The binder covers a patch on a bacterial CBS domain-containing protein where helical segments and their neighboring loops present hydrophobic side chains among acidic and basic ones. Every structure and binding effect described here is predicted by computation rather than measured.

Target sequence: MKVKDIMVKEVATLDVNDELSLANDIMRLGRIRHLPVVDGSKLVGIVSERDLFRSSLAQALGYGTKATRDLMKSIRIKDIMVGEVITVSSEMHLARAVQLMLEKKIGCLPVVEDDQLVGLVTETDVLLQYCKDLGACLK

Starting minibinder, 75 residues: QLRFFPWIGGDYYFAIQDFDTEAESDAWLENNRAEIEANNATLTDREVYRDPPSPDPDDADYYLLFERRKGAQSQ

The two are predicted to dock like this:
């Protein structure tokens, strides 16, 4: 079984020039904890829920909701994203990708072909497939 | 412009518009009916967000949440 056999192909992504406020909205409303960042179709970074927590420090310093929102509109994704992203190829064996998740303690692997984002594999996707292989998710 | 993102594990795309005031959200909704219809989108939620809680009634964000079914059926 390879990464391409279970990867999500319709991936919610950010552009490098998107505002941090958009990332916050997508993560909060879409219940997404990691968002790949693209420039065109090229993967250039990733943003996590933890990265958004740093902007919440302004709220702890006494800024109101509107002031915090205005700050987040002034921050671009390229300024806060993680630019060195651990990725996998679609042709990689799934077992190898799972080992990489465990070794690096990461729950999300962007799938890249020729520097372009083509999919996403998460711990949830792996667990769901494991459940299916055991016959436990048939109900 | 509405920008749609896939729900994880769902049959829908979603889009978000945010505003500083309720009046701005109402005006946007009225002025953009054609775009909403053209995208086969449905307004599914209107949220008021405060974080941290604030005694100022105007210190809030206002959100419009839209959904579009994968496969693009208008309702």
């Amino acid at each position: 079984m390879k990464v391409k056999d279970i990867m999500v192909k319709e991936v919610a992504t950010l552009d490098v020039n998107d505002e941090l406020s958009l990332a916050n909205d997508i993560m909060r409303l879409g219940r997404i904890r990691h968002l790949p960042v693209v420039d065109g179709s090229k993967l250039v970074g990733i943003v996590s829920e933890r990265d958004l927590f740093r902007s919440s420090l302004a709220q702890a310093l006494g800024y109101g909701t509107k002031a915090t929102r205005d700050l987040m509109k002034s921050i671009r994704i390229k300024d806060i994203m993680v630019g060195e992203v651990i990725t996998v190829s679609s042709e990689m064996h799934l077992a190898r990708a799972v080992q990489l998740m465990l070794e690096k303690k990461i729950g999300c692997l962007p799938v890249v072909e020729d520097d372009q984002l083509v999919g996403l594999v998460t711990e949830t996707d792996v667990l769901l497939q494991y459940c299916k292989d055991l016959g436990a998710c048939l109900k | 412009q509405l920008r749609f993102f896939p729900w994880i594990g769902g049959d829908y795309y979603f889009a978000i518009q945010d505003f500083d005031t309720e009046a701005e959200s109402d005006a946007w909704l009225e002025n953009n009916r054609a775009e909403i219809e053209a995208n086969n989108a449905t307004l599914t939620d209107r949220e008021v967000y405060r974080d941290p809680p604030s005694p100022d009634p105007d210190d809030a964000d206002y959100y419009l949440l839209f959904e579009r079914r994968k496969g693009a059926q208008s309702q």

Each mutant is built from and compared with the reference, the best design so far, initially the starting minibinder. Edits carry forward only when a mutant becomes the reference. Target residues are labelled as such; all others belong to the binder.

F14W+R50P is predicted to bind about as tightly as the reference and is not kept. On strand 1, tryptophan covers target I26 and G30 just as phenylalanine does, so the larger ring appears to add nothing. Loop residue 50 loses a marginal contact with target T65.

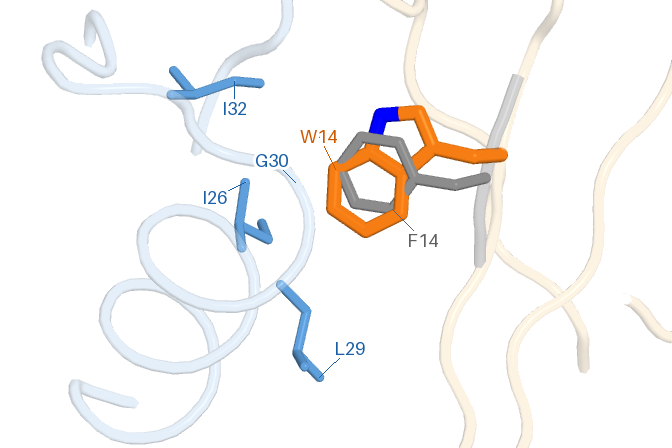
F14W beside target I26, L29, G30 and I32, with the old side chain gray, the new one orange and target residues blue. Dashes in these pictures mark polar contacts in a single prediction; some don't hold up in repeat predictions, and the text doesn't count them.

I8P+D51N is computed to be favorable and becomes the reference. Both edits lie in loops. Proline retains the contact with target I32, while asparagine keeps a backbone hydrogen bond to target T65 but loses target Q59. I16 also gains contact with target I26. Proline may stiffen its loop, although neither edit is tested alone.

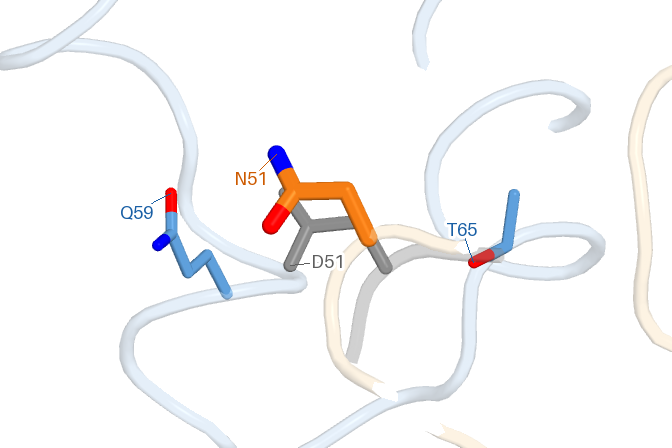
D51N with target Q59 and T65.

D58N+A60L is predicted to bind more weakly. These loop positions only graze the target: residue 58 loses target K66, and residue 60 loses target T65 but stays near target R69. Elsewhere I16 loses target I26 while other contacts form, leaving no clear explanation.

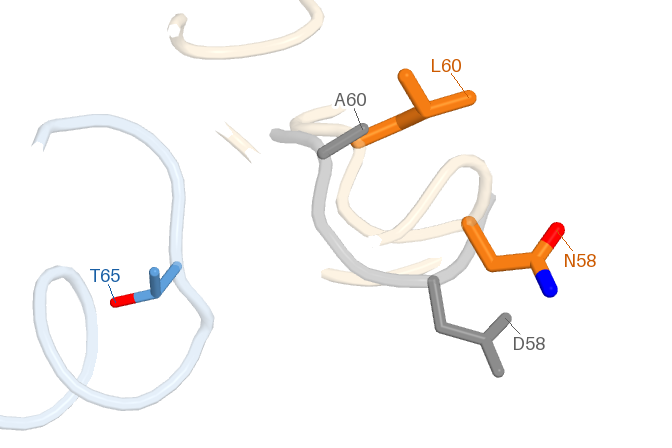
A60L and D58N near target T65.

R3L+D20S is computed to be strongly unfavorable. In the reference, these loop residues form salt bridges, R3 with target D18 and D20 with target R69. Neither replacement carries a charge, and the mutant cannot be placed reliably on the target.

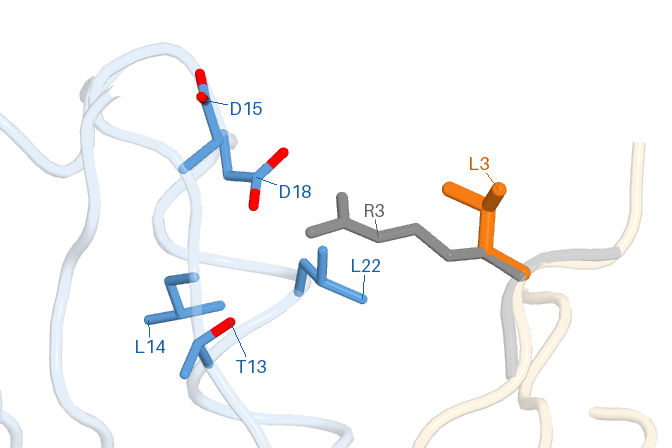
R3L, superimposed on the earlier design's pose, with target T13, L14, D15, D18 and L22.

F5M+D18M is predicted to bind far more weakly, with no dependable model of the complex. The edits remove an aromatic loop residue lying against target A12, L22 and I26, and a strand 1 carboxylate that pairs with target K73 but sits near target D25. Their effects are not separated here.

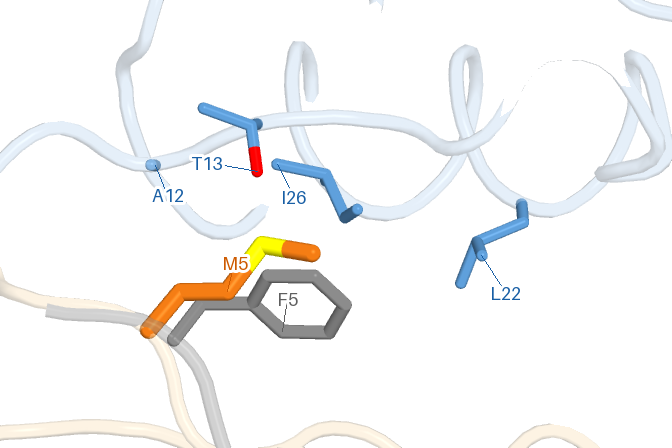
F5M with target A12, T13, L22 and I26.

For F5L+Y49I, the computed effect is very unfavorable, and the binding mode is uncertain. Aliphatic side chains replace both F5 and the strand 2 tyrosine that rests against target R28. Both mutants lacking F5 fare badly, suggesting that its hydrophobic site prefers an aromatic ring, though each carries a second edit.

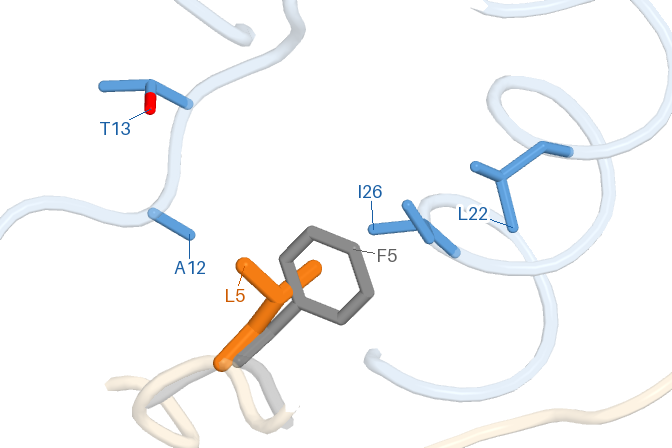
F5L with target A12, T13, L22 and I26.

E47F+D59N is predicted to bind more weakly. On strand 2, residue 47 trades a salt bridge with target R28 for nonpolar contact with target L29. Loop residue 59 keeps its hydrogen bond to the backbone of target K66 but loses target G64 and T65. F14 and I16 also lose target I26, and the new packing apparently fails to compensate.

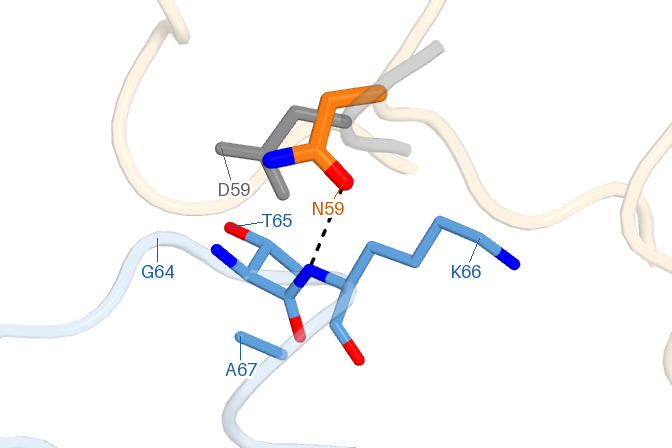
D59N with target G64, T65, K66 and A67.

F14Y+N51F is computed to be highly unfavorable and yields no trustworthy placement. F14 in the reference lies against target I26, G30 and I32, a nonpolar surface that may accommodate a hydroxyl poorly. A bulky ring at position 51 could also disturb the loop whose backbone bonds to target T65. Either edit may be responsible.

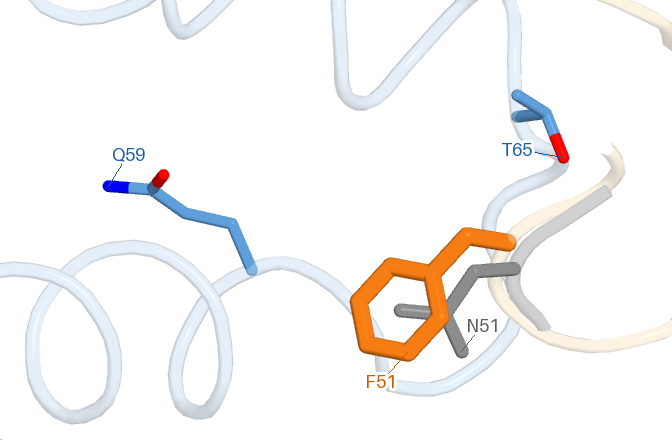
N51F with target Q59 and T65.

A60Y+D61E is computed to be unfavorable. Y60 gains a backbone hydrogen bond to target R69, and E61 on strand 3 forms salt bridges with target R28 and, as before, target R69. The longer acid also brings its charge near target D25, and that repulsion may outweigh the gains.

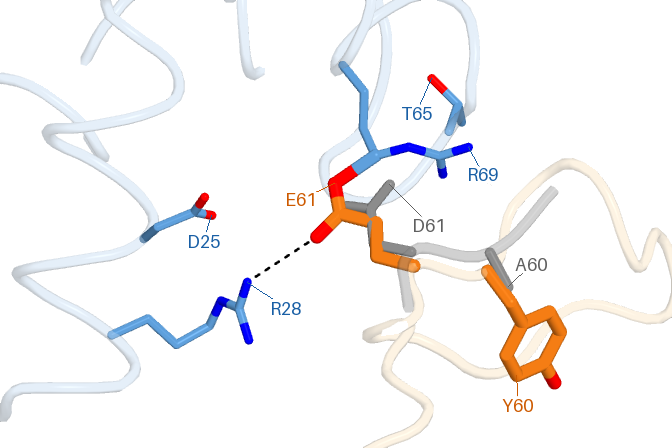
D61E and A60Y with target D25, R28, T65 and R69.

With F19Y, the design is predicted to bind more weakly. Neither ring at this strand 1 position makes a persistent contact with the target, so the interface does not explain the result.

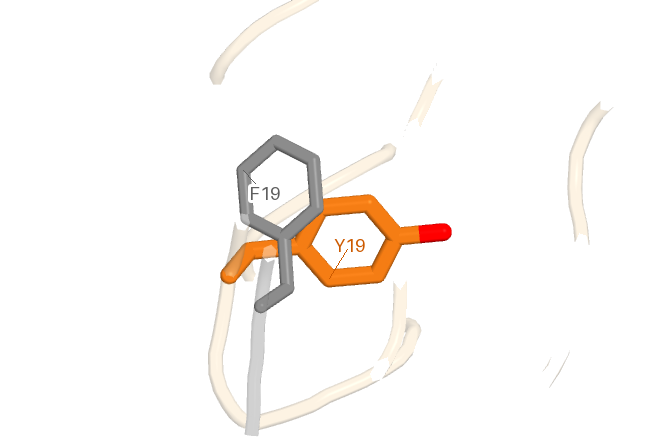
F19Y, with no target residue close enough to draw.

D18S is predicted to bind far more tightly and becomes the reference. The aspartate pairs with target K73 but lies close to the like-charged target D25. Serine gives up that salt bridge and hydrogen-bonds to target R69. Relief of repulsion, with a small polar group retained, is the likely reason for the gain. The earlier D18M also removes the charge, but lacks the hydroxyl and comes with the loss of F5.

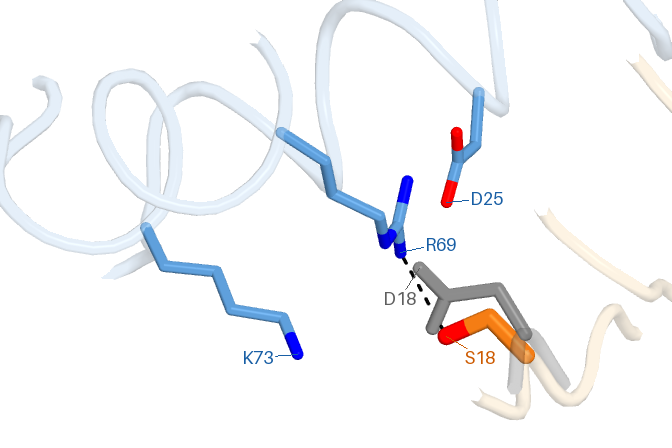
D18S with target D25, R69 and K73.

The computed effect of F14S+E47D is strongly unfavorable. Both shortened side chains fall out of contact: residue 14 leaves target I26, G30 and I32, and residue 47 no longer pairs with target R28. Aspartate keeps the charge of glutamate but seems to lack the necessary reach.

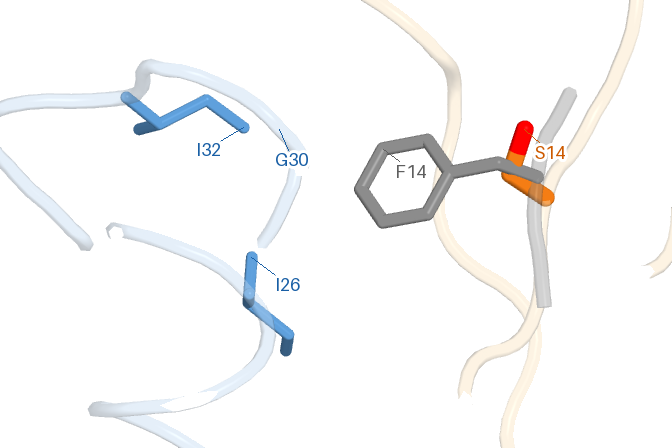
F14S with target I26, G30 and I32.

W7Q leaves predicted binding essentially unchanged, and the reference stands. The loop tryptophan only brushes target L29, whereas glutamine hydrogen-bonds to the backbone of target G30. The exchange appears to be roughly even.

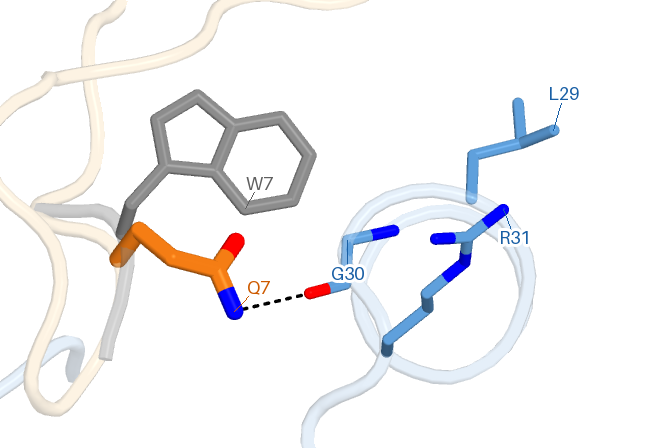
W7Q with target L29, G30 and R31.

A60V+Y63F is predicted to bind more weakly. Residue 60 loses its slight contacts with target T65 and K66. On strand 3, F63 rests against target D25 and R28 but cannot make the tyrosine's hydrogen bonds to target D25 and R69. The salt bridge from E47 to target R28 also disappears, so lost polar interactions are a plausible cause.

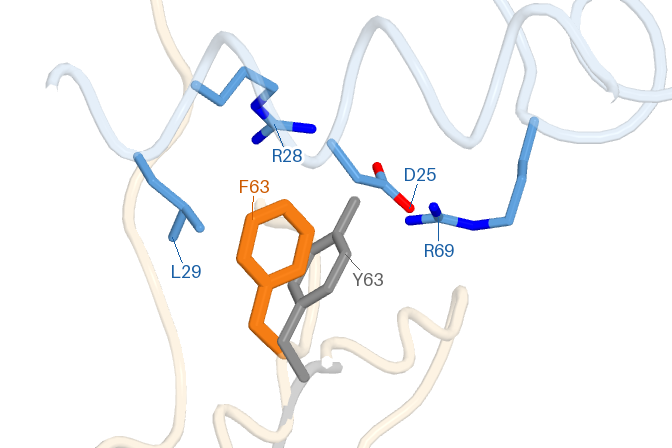
Y63F with target D25, R28, L29 and R69.

On its own, R3L is computed to be very unfavorable, leaving the binding mode unresolved. Leucine cannot reproduce the salt bridge to target D18, which suggests that this pair anchors the binder's N-terminal loop. This edit could by itself account for the result of R3L+D20S.

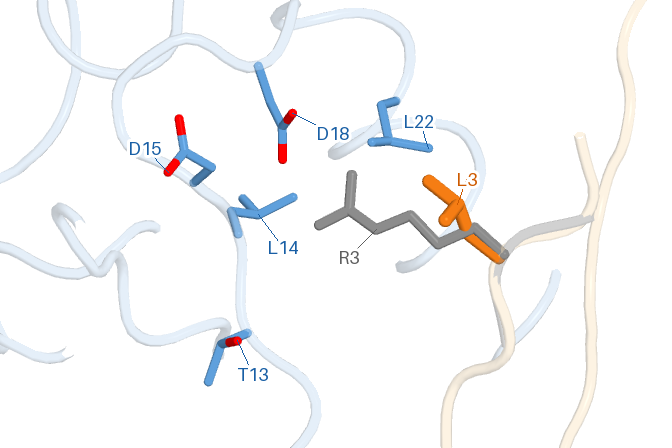
R3L with target T13, L14, D15, D18 and L22.

W7Q+D61I is predicted to bind more tightly and becomes the reference. Q7 again bonds to the backbone of target G30. D61, which in the preceding reference touches target T65 and R69 without a salt bridge, gives way to an isoleucine lying against target K66 and R69. Because W7Q alone is neutral, D61I probably supplies the gain, perhaps by meeting the aliphatic parts of these basic residues and removing another acid from the vicinity of target D25.

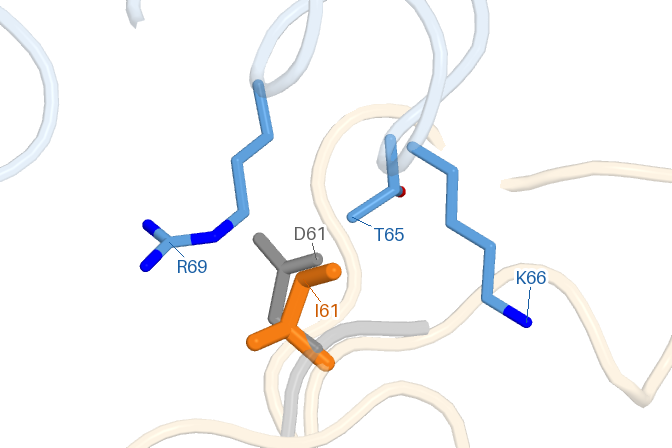
D61I with target T65, K66 and R69.

With F14Y+Y63D, the design is predicted to bind far more weakly. Residue 14 shifts from target I26, G30 and I32 to target R31, consistent with a hydroxyl being ill suited to the nonpolar site. D63 gains a salt bridge with target R28 but forfeits the hydrogen bonds to target D25 and R69 and the packing against target D25 and L29. Q7, S18 and E47 lose their polar contacts as well.

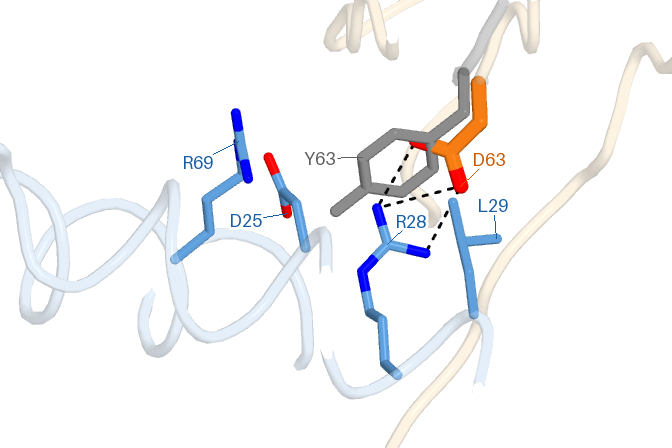
Y63D with target D25, R28, L29 and R69.

G10S+R50Q is computed to be about neutral and is not kept. Both loop positions appear peripheral: before and after the edits, residue 10 has no lasting target contact and residue 50 only skims target T65.

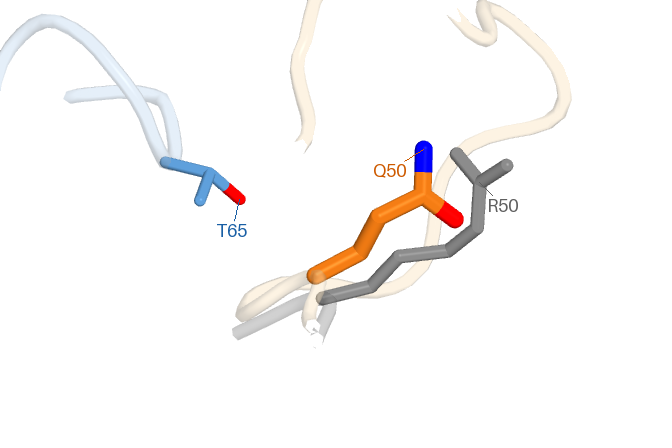
R50Q near target T65.

D59N+Y63S is computed to be unfavorable. Here asparagine preserves the aspartate's contacts, including hydrogen bonds to the backbone of target T65 and K66. Serine at position 63 makes only slight contact with target R28 and L29 and no longer bonds to target D25 or R69. The missing tyrosine is therefore the likelier cause, although neither edit is isolated.

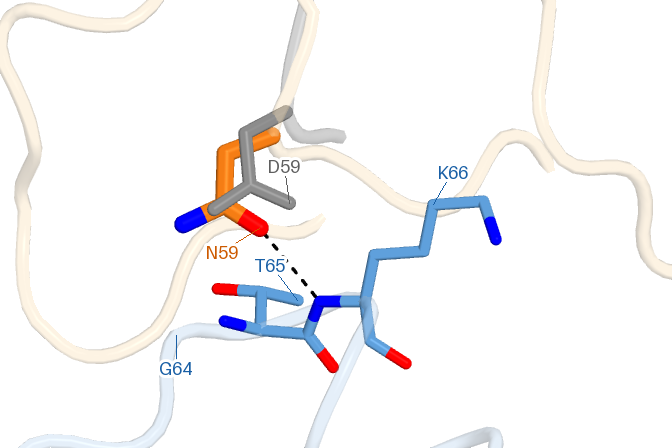
D59N with target G64, T65 and K66.

The best design overall carries W7Q+I8P+D18S+D51N+D61I and is predicted to bind far more tightly than the starting minibinder, with a confidently modelled interface.

Final sequence: QLRFFPQPGGDYYFAIQSFDTEAESDAWLENNRAEIEANNATLTDREVYRNPPSPDPDDAIYYLLFERRKGAQSQ

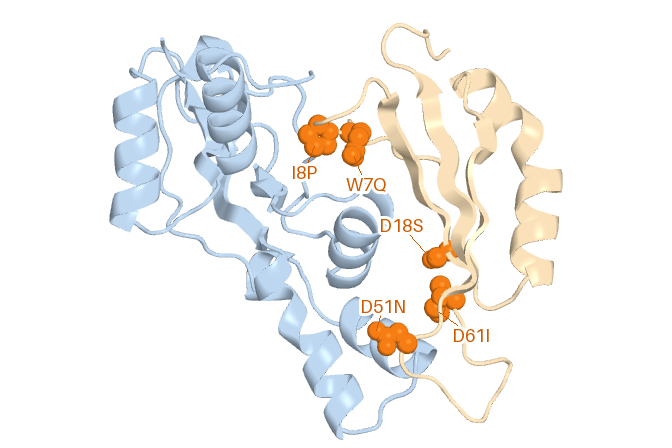
The final complex, with the target pale blue, the binder pale orange and side chains that differ from the start as orange spheres.

The predictions favor a binder that covers the target's hydrophobic patch with nonpolar side chains: F5 against target A12, L22 and I26, and F14 against target I26, G30 and I32, supported by P8 and I16. Tryptophan appears tolerated at position 14. Serine or tyrosine there, and aliphatic residues at position 5, occur only in strongly disfavored mutants, though always with a second edit.

Around this patch, the predictions favor arginine at position 3 for target D18, glutamate at 47 to reach target R28, and tyrosine at 63 to supply both a ring and hydrogen bonds to target D25 and R69. The loop containing N51 and D59 holds target G64 to K66. Near target D25 and R69, a small neutral polar residue suits position 18, and a hydrophobic one appears to suit 61. The changes to avoid are removing R3, shrinking the central aromatic side chains, and placing a carboxylate close to target D25, even where it can form a salt bridge with a basic neighbor.